# Substitutions in a nanobody designed against a Paenibacillus flagellar protein

Target, a Paenibacillus flagellar protein or one domain of it: MSLNVVNCYRCGKIHIKNSYNMCPNCIKEVEQQYLKCTEYLRQNKQCTLQELSDATGVPVNVITKFIREGRISIRSNPNVVYHCEVCGTDIREGTICESCRARLAKEASHIQEDEKRRLAQQQQENNASYNIKDRLKDRLK

Starting nanobody (VHH): QVQLVESGGGLVQAGGSLRLSCAASGSISRFDAMGWYRQAPGKQRELVAAIGRFGSTLYADSVKGRFTLSRDNAKNTVYLQMNSLKPEDTAVYYCNVDRGIDYWGQGTQVTVSS

Here is the predicted structure of the unmutated complex.
Amino acid sequence: MSLNVVNCYRCGKIHIKNSYNMCPNCIKEVEQQYLKCTEYLRQNKQCTLQELSDATGVPVNVITKFIREGRISIRSNPNVVYHCEVCGTDIREGTICESCRARLAKEASHIQEDEKRRLAQQQQENNASYNIKDRLKDRLK
Amino acid sequence: QVQLVESGGGLVQAGGSLRLSCAASGSISRFDAMGWYRQAPGKQRELVAAIGRFGSTLYADSVKGRFTLSRDNAKNTVYLQMNSLKPEDTAVYYCNVDRGIDYWGQGTQVTVSS
Repeated sequence: MSLNVVNCYRCGKIHIKNSYNMCPNCIKEVEQQYLKCTEYLRQNKQCTLQELSDATGVPVNVITKFIREGRISIRSNPNVVYHCEVCGTDIREGTICESCRARLAKEASHIQEDEKRRLAQQQQENNASYNIKDRLKDRLK
Repeated sequence: QVQLVESGGGLVQAGGSLRLSCAASGSISRFDAMGWYRQAPGKQRELVAAIGRFGSTLYADSVKGRFTLSRDNAKNTVYLQMNSLKPEDTAVYYCNVDRGIDYWGQGTQVTVSS
């Protein structure tokens, strides 16, 4: 089937499916927003997130997405902060704060240990059902 | 690791033209933005022009209409055509490529004599 088109999530126009999930015009608009934000941050080291948004015309949620995706660095911009997606505390990198990241990593480790136990139980059940050593002893008798 | 090879700088008379190029190589092959900054003695480094993967451009007001930035994504190369050069364009021009983190060239001198 030759139809590989979808609706752009920003403007709704039909476009050929791509990894950006946007039509070519919206891709270029987001790119322009990215260029404006990057330049403003370089020129205005002390700006806040709101000042950046106001000066560039780029919505705060779009700027935050650029930062969380690692497309824009705020290392040289100490007054730019955004919120942890889990607890809402101010952060300057990633999507979640150090505290939430450590807690979720501990929970993931527990899930991983539970999966190891489940697989080991399954392996022991399999070994009991197919004991090749016992079959070979019977055959050699 | 990213390596930037800049070329095209030099001495030129006012009203003349130069074409800068910068080729990026190394373990990173896709950059969100490529372009040029410049720094004159005693001044801060300032944007000259930047271009995204899909052709969006940003130019400093002082160079609009005189400078044209283009980009070859297959070669990871950016070109700056500088026309109608003025003495105030004299600076070290730095290639910049960006993928969340900036990578900078060593700089190439452009000198415009009056």

The site comprised a largely helical stretch of the target from Ile27 to Gln43, plus Tyr20 in a loop. The nanobody's CDR2 lay against the end around target Glu31, while its framework and CDR3 reached target Glu39 and Arg42. Numbering is sequential along each chain and follows no antibody scheme.

Nothing was measured in the laboratory: all structures were predicted, and each effect was judged from a model's assessment of the interface. Each variant was made from and compared with the best design so far, called the reference.

## G52Y/T57N

G52Y/T57N scored far below the starting design. Binder Gly52 had only grazed target Glu31 and Leu35, and binder Thr57 had made a backbone hydrogen bond to target Gln32. The variant could not be placed reliably, so its contacts were unknown. A tyrosine ring may have been too large for the space beside the helix.

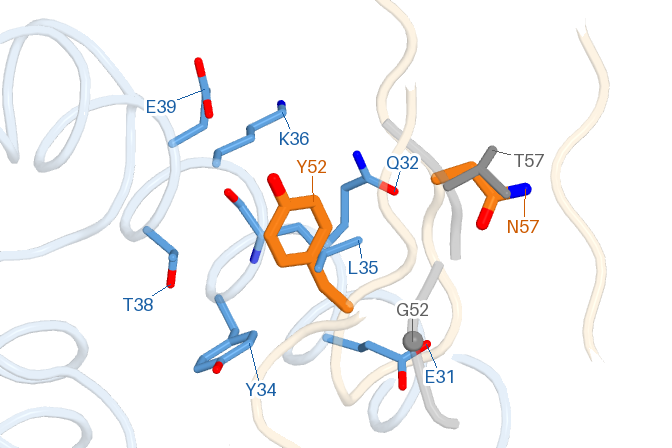
G52Y/T57N overlaid on the reference pose near target Glu31, Gln32 and Leu35, with old side chains gray, new ones orange and target residues blue. Only one of the repeated predictions is pictured each time, with dashes for its possible hydrogen bonds; only those that persist from model to model count as bonds in the text.

## G52S/D102Q

G52S/D102Q came out far behind in the prediction. Serine added a small side chain where binder Gly52 approached the helix, and neutral glutamine could not reproduce the salt bridge from binder Asp102 to target Arg42. With no dependable pose, crowding and loss of charge both remained possible causes.

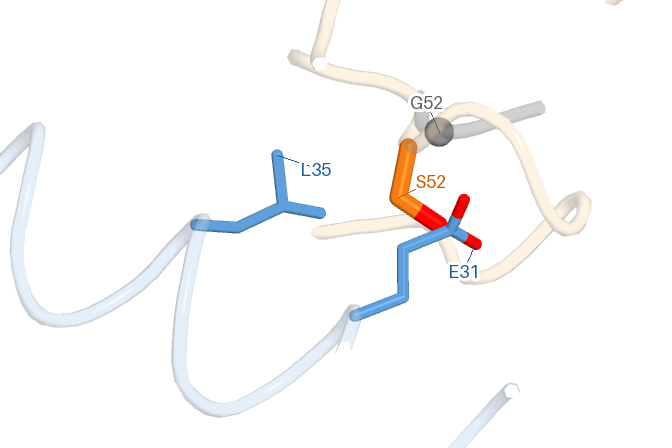
G52S overlaid on the reference pose beside target Glu31 and Leu35.

## L58A/D98N/R99V

L58A/D98N/R99V was expected to hurt considerably. Binder Leu58 had rested against target Leu35 and Glu39, binder Asp98 had formed a hydrogen bond with target Tyr34 and a salt bridge with Arg42, and binder Arg99 had no consistent contact. The new pose was uncertain, but alanine offered less packing surface and asparagine no charge.

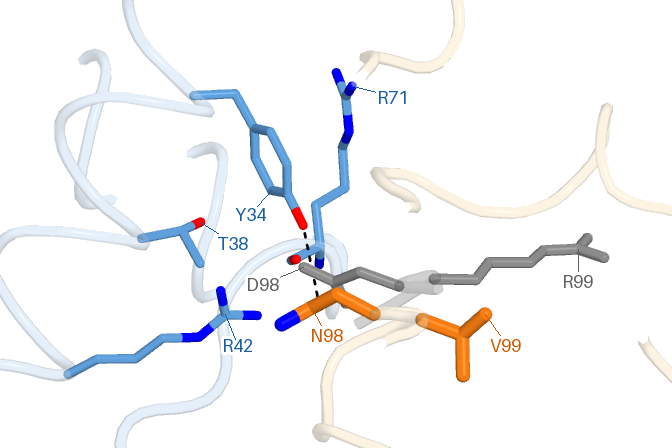
D98N and R99V with target Tyr34, Thr38, Arg42 and Arg71.

## A33Q/S56T

The prediction put A33Q/S56T far behind, without a reliable pose. Binder Ala33 had brushed target Tyr34 and Leu35. Binder Ser56 had fitted against target Glu31 and Gln32, hydrogen bonding to Glu31 and the backbone of Lys28. Threonine kept the hydroxyl, but its extra methyl group, or the longer glutamine at 33, may not have fitted.

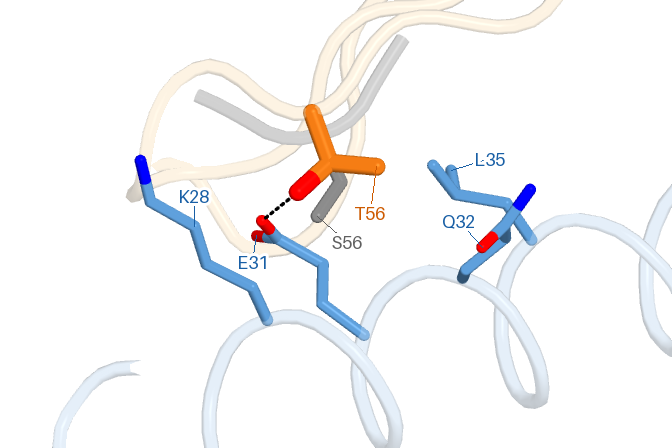
S56T among target Lys28, Glu31, Gln32 and Leu35.

## F54K/D98E/G100Y

F54K/D98E/G100Y scored well below the reference, and its placement was unresolved. Binder Phe54 had lain against target Tyr20, Ile27 and Glu31, a surface that a flexible, charged lysine would probably cover poorly. Glutamate lengthened the acidic side chain at binder position 98, and tyrosine added bulk where binder Gly100 had skimmed target Tyr34 and Gly70 to Ser73.

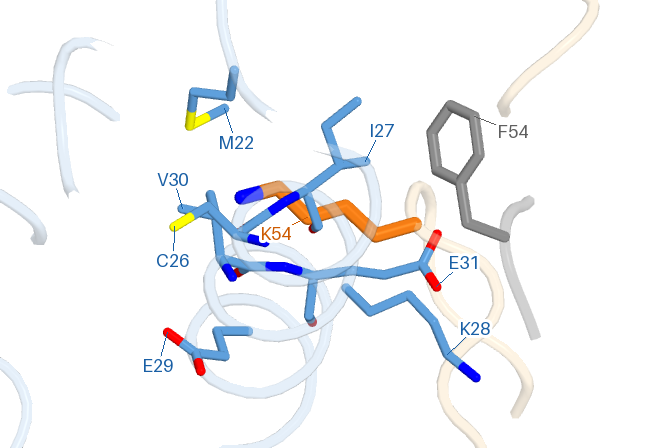
F54K overlaid on the reference pose near target Ile27, Lys28 and Glu31.

## T57P/D98E

T57P/D98E was also expected to hurt badly, and gave no trustworthy pose. Proline lacks an amide hydrogen and restricts the backbone, which could have disrupted the bond from binder position 57 to target Gln32. Glutamate preserved the charge of binder Asp98 but may have misplaced it relative to target Tyr34 and Arg42.

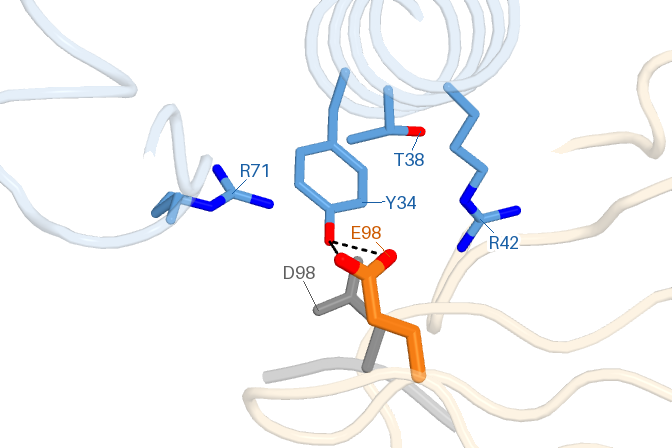
D98E with target Tyr34, Thr38 and Arg42.

## F54Y/D98W

F54Y/D98W came out ahead in the prediction and became the reference. Binder Tyr54 retained the packing on target Tyr20, Ile27 and Glu31 and the backbone bond to Glu31. It also gained a hydrogen bond to Tyr20, while binder Arg53 lost its own bond to that residue.

Binder Trp98 gave up the salt bridge to target Arg42, still hydrogen bonded to Tyr34, and now packed against Tyr34, Thr38 and Arg42. An indole ring can donate a hydrogen bond while covering a broad surface, which may have outweighed the lost charge, although neither substitution was tested alone.

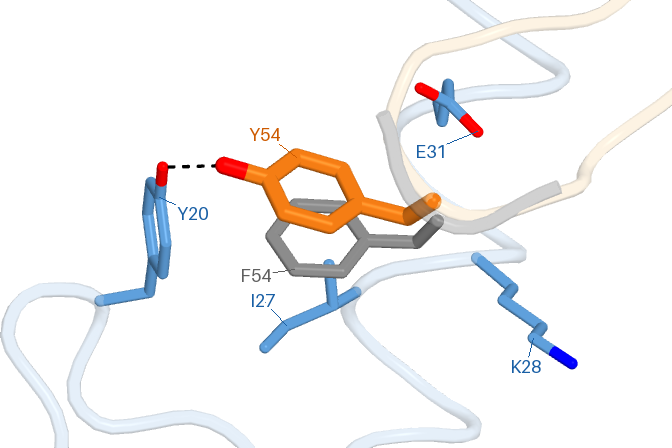
F54Y with target Tyr20, Ile27, Lys28 and Glu31.

## A33V/S56Y

A33V/S56Y fell far behind the new reference in the prediction. Valine enlarged binder Ala33, which had lightly touched target Leu35, and tyrosine put a ring where binder Ser56 had bonded to target Lys28 and Glu31. No clear pose emerged, but as with A33Q/S56T, added bulk at either position was a plausible cause.

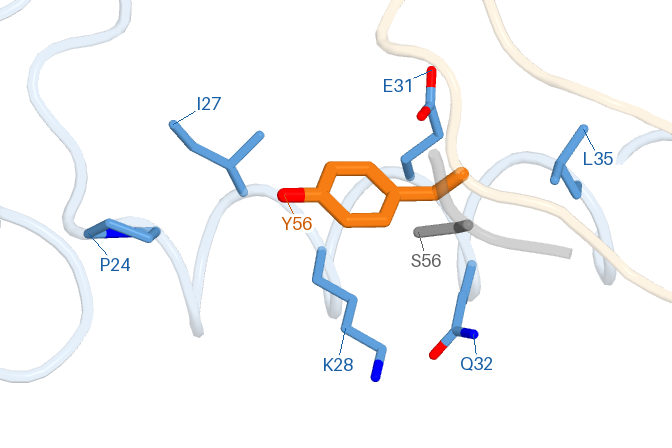
S56Y near target Lys28, Glu31 and Gln32.

## D32S/G52D/S56D

D32S/G52D/S56D scored much lower than the reference and could not be positioned with confidence. Serine shortened binder Asp32, which had leaned on target Tyr34. The aspartates at binder positions 52 and 56 would both have sat near target Glu31, where like charges could have repelled each other.

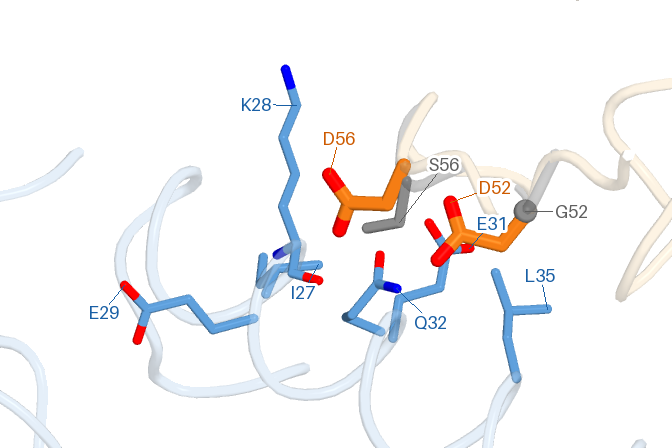
S56D and G52D overlaid on the reference pose around target Lys28, Glu31 and Gln32.

## G52D/Y54K

A large setback was predicted for G52D/Y54K, whose pose was undetermined. Aspartate again brought bulk and negative charge to binder position 52, near target Glu31. Lysine removed the ring of binder Tyr54 that had covered target Tyr20 and Ile27, along with the hydroxyl available to Tyr20.

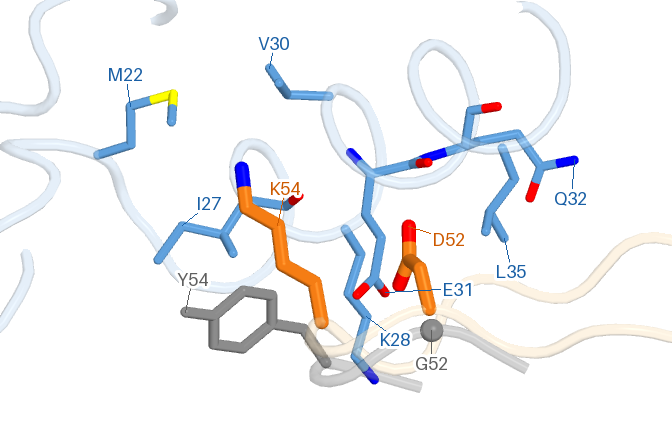
Y54K and G52D overlaid on the reference pose near target Ile27, Glu31 and Leu35.

## A50W/R53N/Y54F

A50W/R53N/Y54F scored far above the reference and replaced it. Binder Ala50 had made no lasting contact, whereas Trp50 packed against target Leu35, Thr38 and Arg42. Binder Asn53 kept the backbone hydrogen bond to target Glu31. Restoring binder Phe54 removed the hydrogen bond to target Tyr20 but preserved the ring's packing and the backbone bond.

The gain plausibly came from tryptophan filling unused space over the nonpolar parts of the helix, though its share could not be separated from the other substitutions.

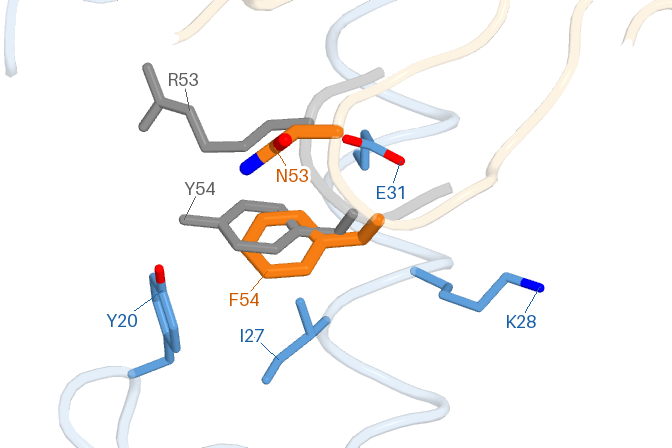
Y54F and R53N with target Tyr20, Ile27 and Glu31.

## W50P/G55Y

W50P/G55Y was expected to hurt severely. Proline removed the binder's Trp50 ring from target Leu35, Thr38 and Arg42 and may have distorted the backbone. Tyrosine replaced binder Gly55, whose backbone had bonded to target Glu31, perhaps in a conformation that favored glycine. No reliable pose was available to distinguish these effects.

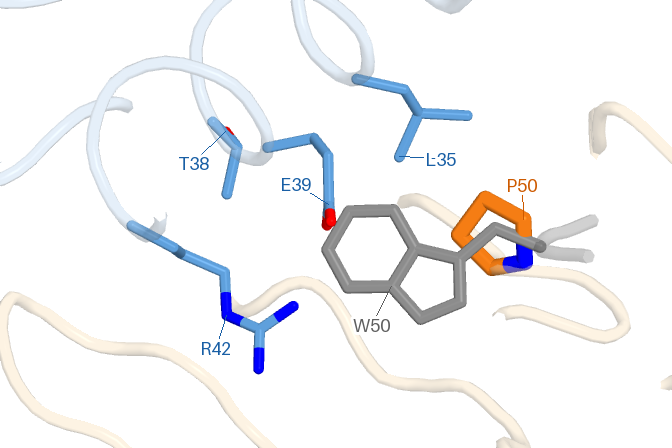
W50P with target Leu35, Thr38, Glu39 and Arg42.

## D32S/L58T

D32S/L58T came out well behind in the prediction, with an uncertain placement. In this reference, binder Asp32 both touched and hydrogen bonded to target Tyr34, and binder Leu58 lay against target Leu35 and Lys36. The shorter serine and threonine may have failed to reach these partners.

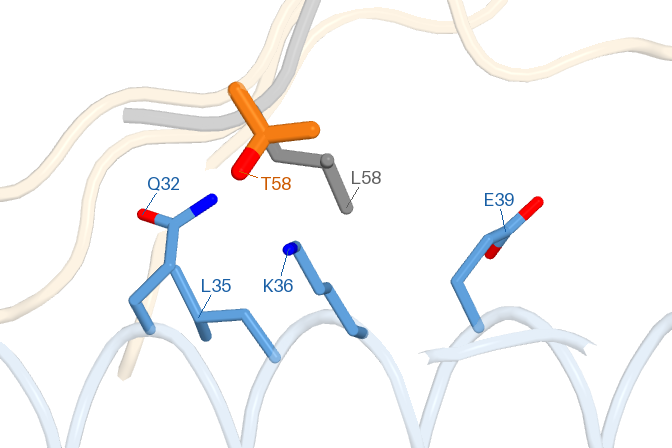
L58T overlaid on the reference pose near target Leu35, Lys36 and Glu39.

## A33N/T57N/D102Y

A33N/T57N/D102Y scored far below the reference and lacked a convincing pose. Tyrosine removed the charge that paired binder Asp102 with target Arg42, and asparagine enlarged binder Ala33 beside target Leu35. Binder Thr57 had bonded to target Gln32 through its backbone, so the contacts suggested no obvious cost for T57N.

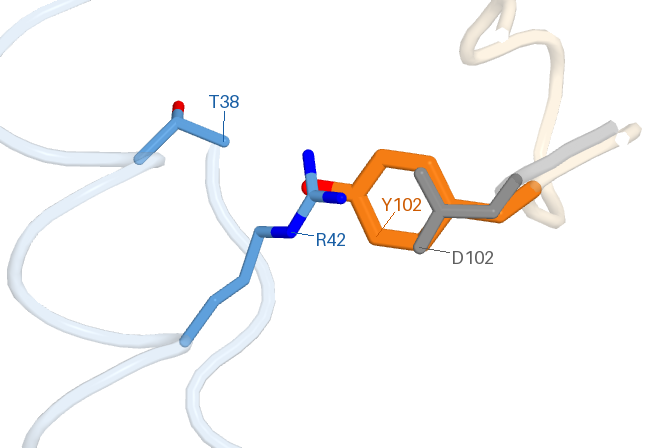
D102Y overlaid on the reference pose beside target Thr38 and Arg42.

## F54V/D102G

The prediction placed F54V/D102G far behind. Valine offered much less surface than binder Phe54 to target Tyr20 and Ile27, and glycine eliminated the salt bridge from binder position 102 to target Arg42. Either loss could explain the result, as the model settled on no pose.

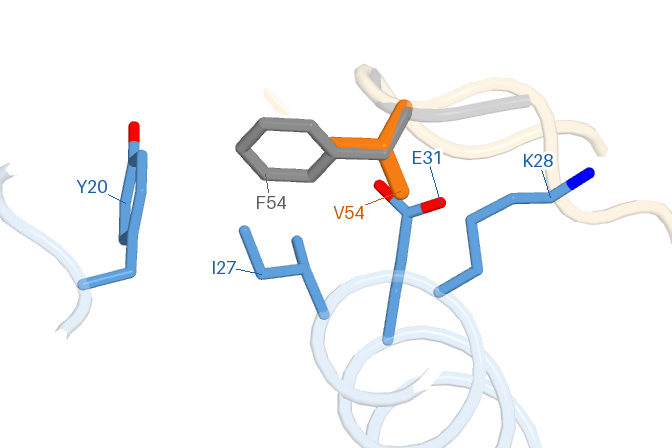
F54V overlaid on the reference pose near target Tyr20, Ile27 and Glu31.

## The final design

The best design came from A50W/R53N/Y54F and differed from the start by A50W/R53N/D98W. It scored far above the starting nanobody, although its predicted interface was only moderately confident.

Final sequence: QVQLVESGGGLVQAGGSLRLSCAASGSISRFDAMGWYRQAPGKQRELVAWIGNFGSTLYADSVKGRFTLSRDNAKNTVYLQMNSLKPEDTAVYYCNVWRGIDYWGQGTQVTVSS

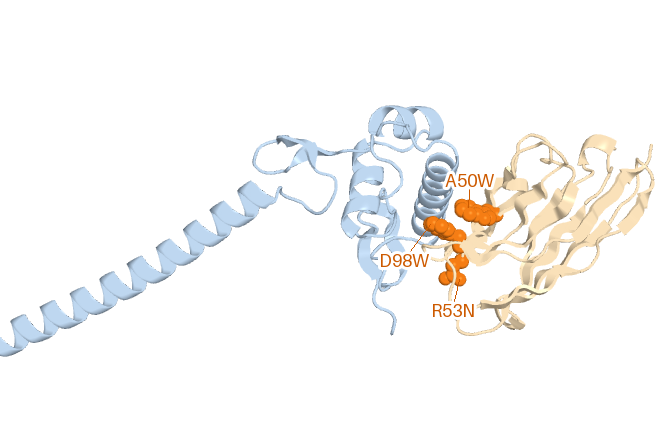
The final complex, with the target pale blue, the binder pale orange and side chains that differ from the start as orange spheres.

## What the target wanted from a binder

Every variant combined substitutions, so the preferences at single positions were inferences. The predictions favored broad aromatic coverage of the helix: tryptophans at binder positions 50 and 98, together spanning target Tyr34, Leu35, Thr38 and Arg42. They also favored phenylalanine or tyrosine at binder position 54, over target Tyr20 and Ile27.

Around target Glu31 and Gln32, the favored designs kept backbone hydrogen bonds from binder residues 53 to 57, with small side chains at Gly52, Gly55 and Ser56 and at nearby Ala33. They also retained binder Asp32 against target Tyr34, Leu58 against target Leu35, and the acidic Asp102 opposite target Arg42. Framework Tyr37 and Leu47 contacted target Glu39 but were never varied.

The changes to avoid, judging by the variants that scored lower, were added bulk at the small positions, acidic groups near target Glu31, proline at binder positions 50 or 57, a shorter side chain at 32 or 58, and loss of the ring at 54 or the charge at 102.